Interviewer: The target is the head decoration protein from Bacteroidales: MKRYTTTPAGAAEPIRIEQVFAEKPGGGLVEDPGFDVPETTAVYAKGNGKYAVIKAYRLAAAVAKADTTLKIAKGSGIAVGDVLAFGKKGVACTAIDTSAADSDKVTVTMGVDIPAGSVLYQAKAESADAAVPVGTPVYVTGNALAGGMGEQPLRLVNGANLRKETACMGDDIAGQMKNITLV

The starting minibinder is: DNYGAEFTPREIRDFLMEFYDNYLKKNYPEYFSKEVFRELYRRAMMEYKRNYGLTARGFIRVVEEFFREKMGDEKYRKVLEEFLRFLERQ

Here is the predicted structure of the unmutated complex.
């Protein structure tokens, strides 16, 4: 089967970027996340010209404060122990069920109501009221990153209009970057 | 022409992994390991970043240079020919 001519896309890759108006010259090196990462994923600096991704967890359904599970889009790279955060509330996930085709079911009690379509971020540590991302977002990925191949050179974007419905971040992350706007 | 078609980073990874698993691992284990495979992919992705994409022609050039570097002028041609046959079947 030809890889680039006849394979059905499955779902066509969504448009995530409306406009790019600033990039880091020469891009940067991004640490292997161990899973496939689409463009528009935020990254933080690791030092020595290297970066790492901030995982994004897009809700498939709204979450009520009493819920002990939630559903997220496939491909987030979620692992047990990841701290999922919305606003300043961060809670570690304790189990993951990947058996459903369209979403992953995550055992975590967020303890707050969260609207459908919200995008939770990977936080540094659990917190009731002071969650922060695993690192300070400084760029977003300008192209997809295939996992499992070690450290990769990537385009890195620091000025763009991103499509809110498809970008791999929510307002919590975008709001920390001056020139990234969810539109 | 398929040589002008562009590849995604995932397609490049999957193709290279398939070629390694089905041909290089069996026939040239003394030249190619998983670490060597990662280096080839990194070179392809450097071209991808520089050119805002990677065409089949660009991919083949990167691969040829890499095989020549690792195997020398005599042996690399056979491996490159097999790579091209493999690419055309895809």
């Amino acid at each position: 089967m030809k890889r680039y001519t006849t394979t059905p896309a499955g779902a066509a890759e969504p448009i995530r970027i409306e406009q790019v108006f600033a990039e880091k010259p020469g891009g940067g090196l991004v640490e292997d996340p161990g899973f496939d990462v689409p463009e528009t994923t935020a990254v933080y600096a690791k030092g020595n010209g290297k970066y790492a991704v901030i995982k994004a967890y897009r809700l498939a359904a709204a979450v009520a404060k009493a819920d002990t599970t939630l559903k997220i889009a496939k491909g987030s790279g979620i692992a047990v122990g990841d701290v999922l955060a919305f606003g300043k509330k961060g809670v570690a996930c304790t189990a993951i069920d990947t058996s459903a085709a369209d979403s992953d079911k995550v055992t975590v009690t967020m303890g707050v109501d969260i609207p459908a379509g919200s995008v939770l971020y990977q936080a540094k540590a659990e917190s009731a009221d002071a969650a922060v991302p695993v690192g300070t977002p400084v760029y977003v990925t300008g192209n997809a990153l295939a996992g499992g191949m070690g450290e990769q050179p990537l385009r890195l974007v620091n000025g763009a209009n991103l499509r809110k419905e498809t970008a791999c971040m929510g307002d919590d992350i975008a709001g920390q970057m001056k020139n990234i706007t969810l539109v | 022409d398929n040589y002008g078609a562009e590849f995604t980073p995932r397609e490049i990874r999957d193709f290279l992994m398939e070629f390694y698993d089905n041909y290089l691992k069996k026939n040239y284990p003394e030249y190619f390991s998983k670490e060597v495979f990662r280096e080839l992919y990194r070179r392809a992705m450097m071209e991808y970043k520089r050119n805002y994409g990677l065409t089949a022609r660009g991919f083949i050039r990167v691969v040829e240079e890499f095989f020549r570097e690792k195997m020398g002028d005599e042996k690399y041609r056979k491996v490159l020919e097999e790579f091209l046959r493999f690419l055309e079947r895809q």

All structures and effects on binding here are computed by a model, not measured. What does the binder mutation Y52N do?

Designer: Y52, in a loop, hydrogen-bonds to target E23 and rests against E23 and R155. With asparagine, computed binding goes down sharply. N52 hydrogen-bonds to target R155 but loses E23, probably because it is too short to span both.

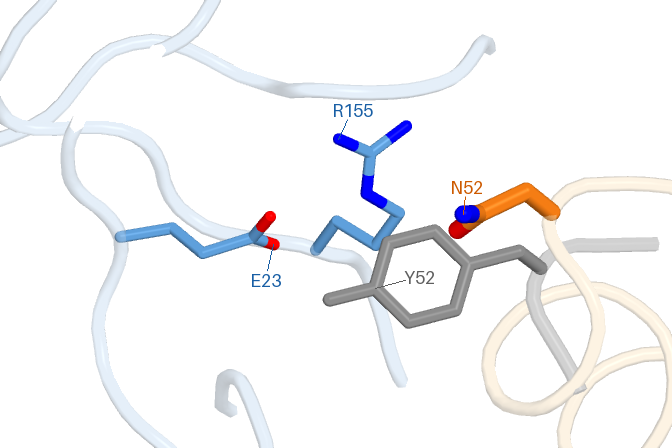
Y52N beside target E23 and R155, with the old side chain gray, the new one orange and target residues blue. Each close-up shows one of several predicted models, with close polar atoms joined by dashes; the text follows the consensus of the predictions, so the two can differ.

Interviewer: What about K49V, in helix 2?

Designer: K49 hydrogen-bonds to the backbone of target G26 and lies against G26, P153, L154 and R155. The mutation is predicted to be helpful and joins the parent sequence. Valine gives up the hydrogen bond and R155 but keeps the rest, suggesting that a compact nonpolar side chain suits this patch.

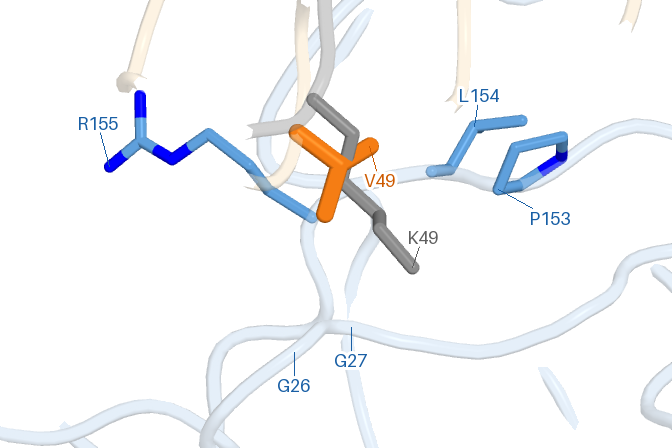
K49V with target G26, P153, L154 and R155.

Interviewer: How do F15Y and Y41F fare together?

Designer: F15, in helix 1, has no steady target contact, while Y41, in helix 2, touches target M149 and hydrogen-bonds to Q152. Computed binding goes up, and both are carried forward. Y15 meets target Y4, and F41 loses the hydrogen bond but sits against target A146, M149 and Q152. Added packing may explain the gain, though neither mutation can be credited alone.

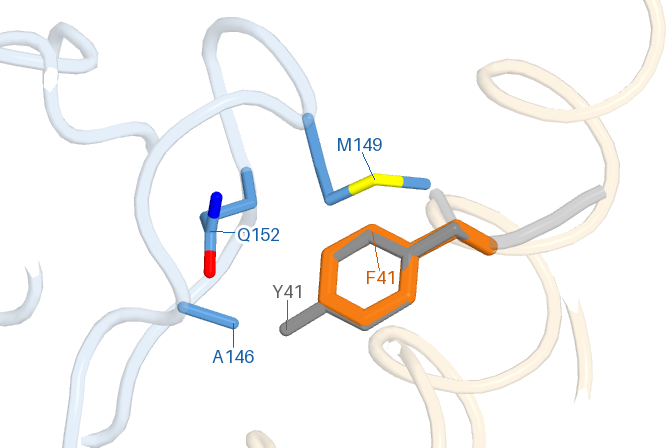
Y41F with target A146, M149 and Q152.

Interviewer: And R10P with R13E, both in helix 1?

Designer: Both arginines form salt bridges with target D36. R13 also contacts target A146 and M149 and hydrogen-bonds to the G147 backbone. The pair is predicted to destabilize the complex severely, so the parent sequence stands. The binder can no longer be placed reliably. Plausibly, glutamate repels D36, and proline offers no charge to compensate.

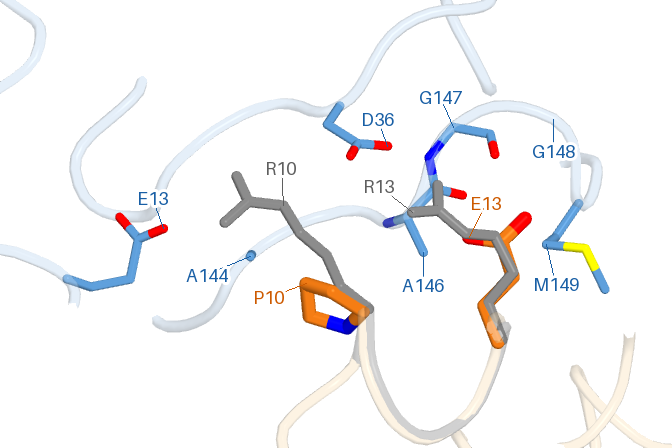
R10P and R13E overlaid on the parent's pose, near target D36, A146, G147 and M149.

Interviewer: What happens with R38K?

Designer: R38, in helix 2, hydrogen-bonds to the backbone of target G148 and leans on M149. Computed binding is about the same, so arginine stays. The binder shifts, but lysine makes those same contacts, so either long, positive side chain seems to serve.

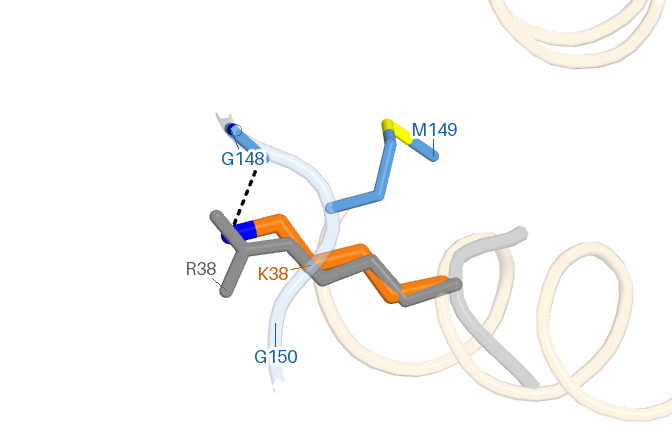
R38K beside target G148 and M149.

Interviewer: Suppose R38K comes with M17R?

Designer: M17, in helix 1, also lies against target M149. The combination is predicted to be harmless, with no gain to carry forward. R17 only grazes target G147 and M149, and K38 loses the backbone hydrogen bond. Binder F37 settles onto M149, which may offset those losses.

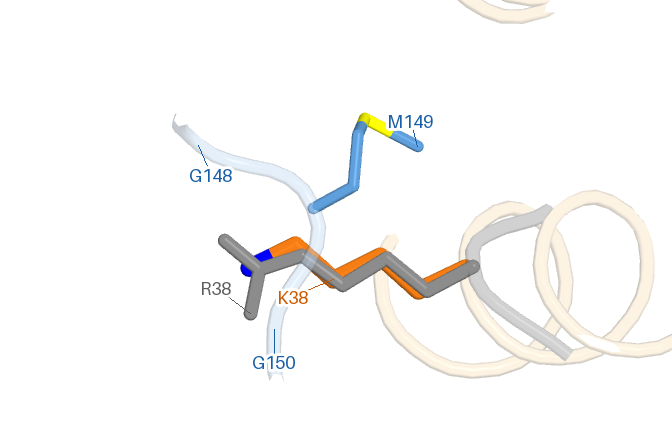
R38K in the double mutant, with target G148 and M149.

Interviewer: What does R10H do on its own?

Designer: It removes R10's salt bridge to target D36. Computed binding holds steady, and the parent sequence is unchanged. Histidine still touches D36 in a shifted pose, so this particular salt bridge appears dispensable.

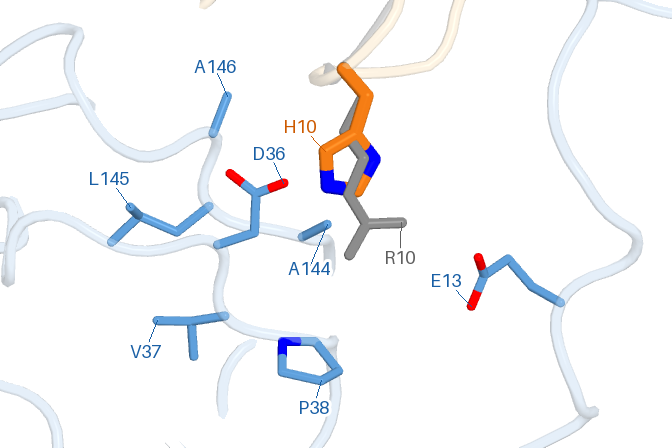
R10H near target D36, A144 and A146.

Interviewer: How about R13K with M17Y?

Designer: R13 ties together target D36, A146, G147 and M149, and M17 rests on M149. Computed binding falls steeply, and both mutations are dropped. As the binder shifts, K13 keeps arginine's contacts except the D36 salt bridge, and Y17 finds no lasting partner. Arginine's broad, branched tip may bridge the acid and the backbone in a way lysine cannot, but M17Y could share the blame.

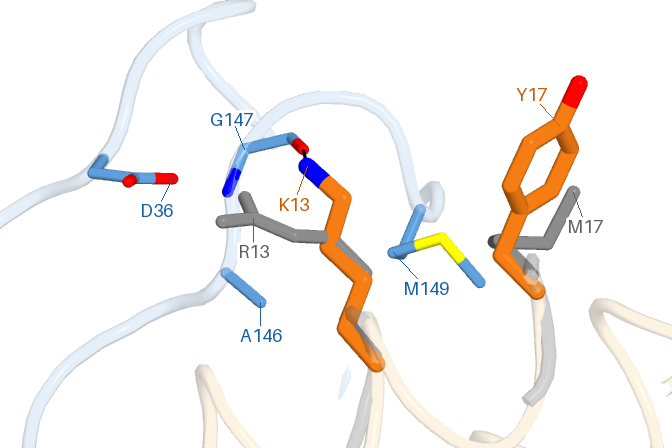
R13K and M17Y with target D36, A146, G147 and M149.

Interviewer: What comes of the trial pairing Y48E with Q90H?

Designer: Y48, in helix 2, lies against target N143, and Q90, at the binder's C-terminus, brushes target K2. The pair is predicted to be harmful and is set aside. The pose moves, E48 hydrogen-bonds to N143, and H90 skims target R3, Y4 and T5. These contacts don't clearly explain the loss.

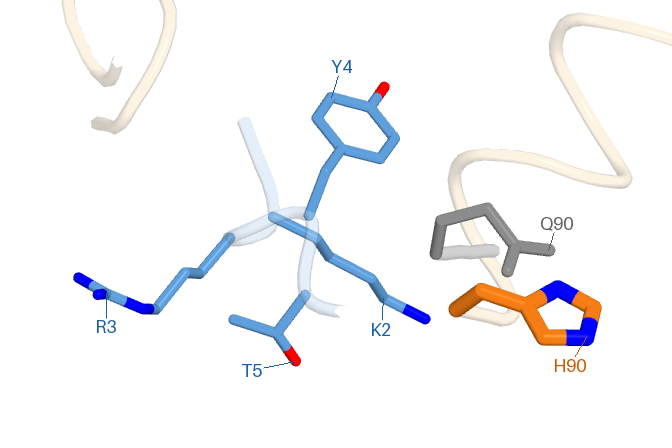
Q90H near target K2, R3, Y4 and T5.

Interviewer: And P9A with E18D, in helix 1?

Designer: P9 sits against target A144, while E18 makes no consistent target contact. Computed binding goes down, so neither is kept. In a shifted pose, A9 only grazes target A144 and A146, and D18 stays off the interface. Looser packing could be responsible, as could aspartate's weaker tendency to form a helix.

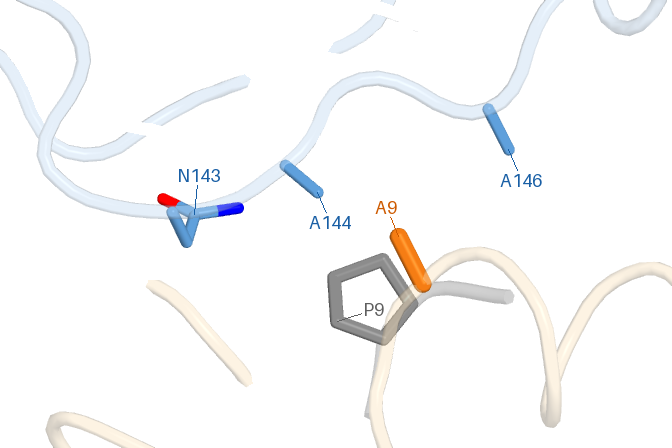
P9A beside target N143, A144 and A146.

Interviewer: What about R10E with V49Q?

Designer: R10 pairs with target D36, and V49 nestles against target G26, P153 and L154. These mutations are predicted to destabilize the complex and are left behind. The binder shifts, with E10 placing a negative charge near D36, while Q49 hydrogen-bonds to the G26 backbone but loses P153. Repulsion and lost nonpolar packing may both contribute, and a new salt bridge from binder E11 to target R3 evidently doesn't make up the difference.

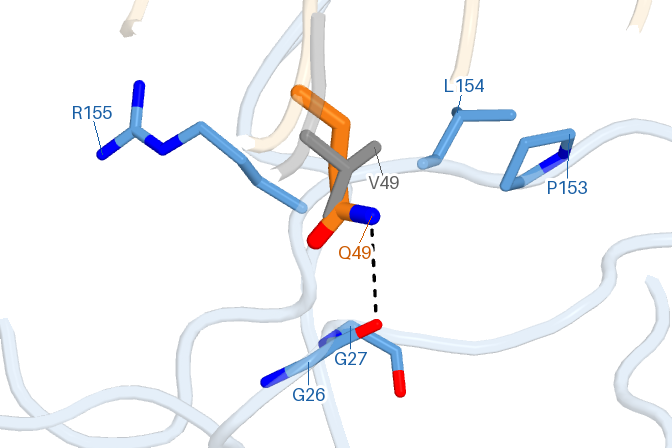
V49Q with target G26, P153, L154 and R155.

Interviewer: How does F7L with F37I turn out?

Designer: F7, in the N-terminal loop, has no steady target contact in the parent sequence, and F37, in helix 2, just brushes target M149. They are predicted to stabilize the complex, so both enter the parent sequence. L7 remains off the target and I37 still only brushes M149, so the contacts leave this gain unexplained.

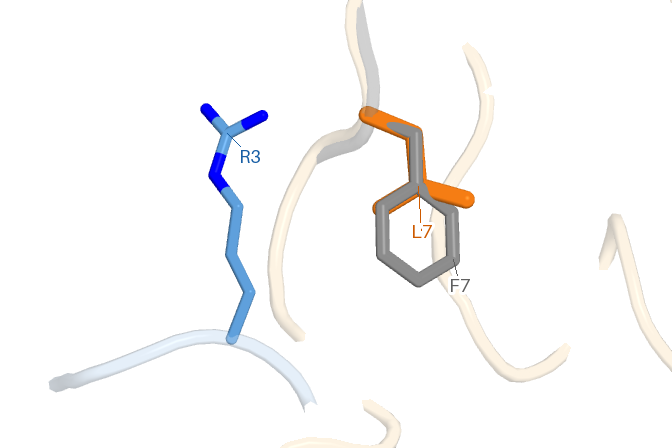
F7L with target R3.

Interviewer: From there, what do L7A and V49E do?

Designer: L7 has no regular partner on the target, whereas V49 covers target G26, P153 and L154. Computed binding drops a long way, and the parent sequence stands. A7 stays out of contact. E49 hydrogen-bonds to the target G27 backbone and reaches R155 but, like glutamine, leaves P153. Putting a charge against this largely nonpolar patch is probably costly, although L7A may matter too.

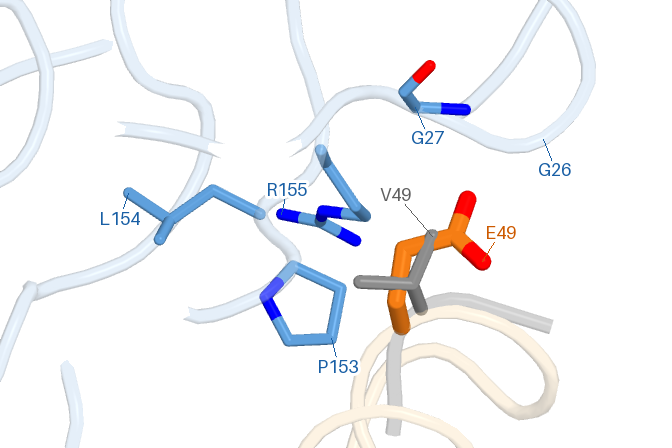
V49E with target G26, G27, P153, L154 and R155.

Interviewer: What about A5V with Y15L?

Designer: A5, in the N-terminal loop, lacks a lasting target contact, and Y15 now only skims target T5. The pair is predicted to be harmless but isn't adopted. Neither new residue engages the target steadily, which suggests that position 15 needs no aromatic ring.

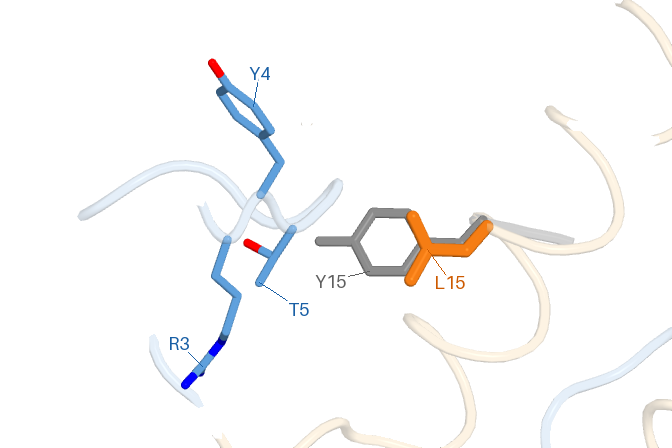
Y15L near target R3, Y4 and T5.

Interviewer: And E6F with R13P?

Designer: E6, in that same loop, has no steady target partner, while R13 holds target D36, A146, G147 and M149. The combination is predicted to be very harmful and is discarded. No dependable bound arrangement emerges. Proline cannot reproduce arginine's interactions and may distort helix 1, making it the likelier cause, though the trial doesn't isolate it.

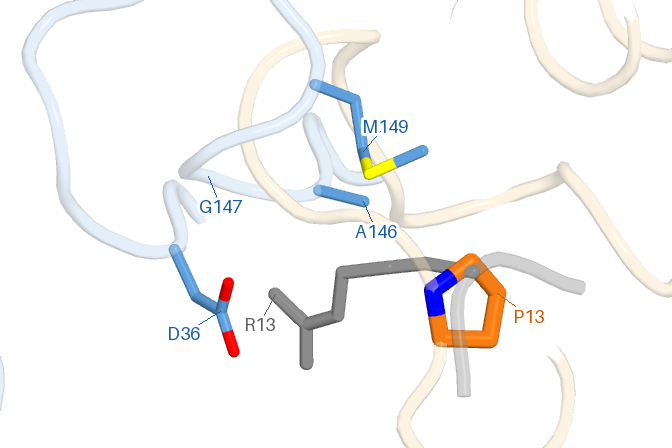
R13P overlaid on the parent's pose, with target D36, A146, G147 and M149.

Interviewer: How do Y48L and E88F compare with the parent sequence?

Designer: Y48 rests on target N143, and E88, in helix 4, grazes target Y4. Computed binding is essentially unchanged, so neither is retained. L48 still meets N143, and F88 lightly touches target M1 and Y4. Nonpolar bulk may be enough at position 48.

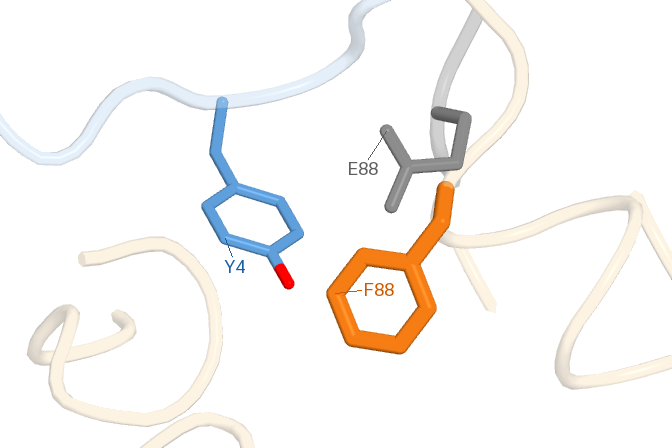
E88F beside target Y4.

Interviewer: What happens with E6R and Y52R?

Designer: E6 is off the interface, and Y52 lies across target E23 and R155. The predicted effect is neutral, leaving the parent sequence as it is. R6 finds no steady partner, while R52 forms a salt bridge with E23 and lies against R155 despite their like charges. Unlike asparagine, arginine reaches both, which may be why it is tolerated.

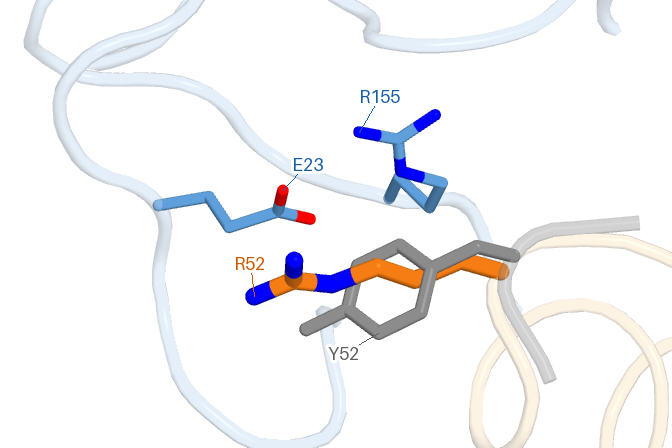
Y52R with target E23 and R155.

Interviewer: And N2Q?

Designer: N2, in the N-terminal loop, touches target R3. Computed binding hardly moves, and asparagine stays. Q2 loses that contact, implying that it contributes little.

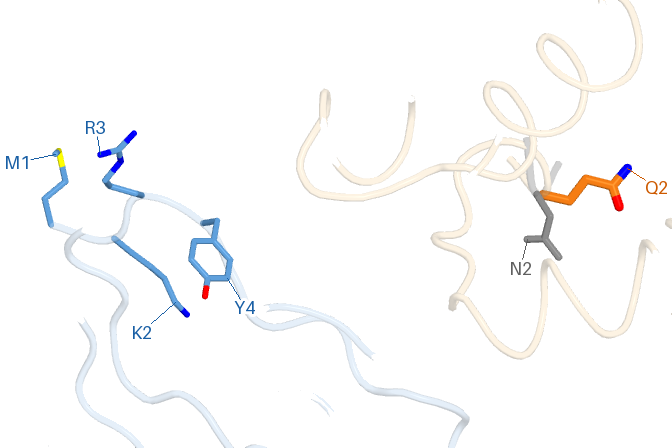
N2Q near target M1, K2, R3 and Y4.

Interviewer: Which design comes out best overall?

Designer: The one carrying F7L, F15Y, F37I, Y41F and K49V. Its computed binding is far above that of the start, and its interface is predicted with confidence.

Its sequence is: DNYGAELTPREIRDYLMEFYDNYLKKNYPEYFSKEVIRELFRRAMMEYVRNYGLTARGFIRVVEEFFREKMGDEKYRKVLEEFLRFLERQ

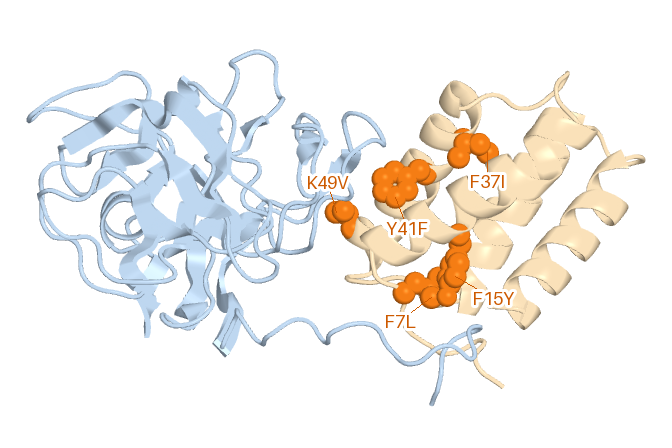
The final complex, with the target pale blue, the binder pale orange and side chains that differ from the start as orange spheres.

Interviewer: So what does this target want from a binder?

Designer: In helix 1, the predictions favor arginine at 13, linking target D36 to the G147 backbone, and probably proline at 9 against target A144. Every replacement of R13 comes with a large predicted loss, though always alongside another mutation. In helix 2, they favor a compact nonpolar residue at 49, with valine against target G26, P153 and L154. Binder M17, R38 and F41 surround target M149, and lysine also serves at 38. Position 48 accepts tyrosine or leucine against target N143, and position 52 seems to need a side chain long enough to span target E23 and R155.

The predictions argue against asparagine at 52 and, less certainly because the mutations come in pairs, against acids facing target D36, proline at 10 or 13, glutamate at 48, and glutamine or glutamate at 49. A new hydrogen bond is no assurance of better computed binding here, especially when it comes at the cost of packing.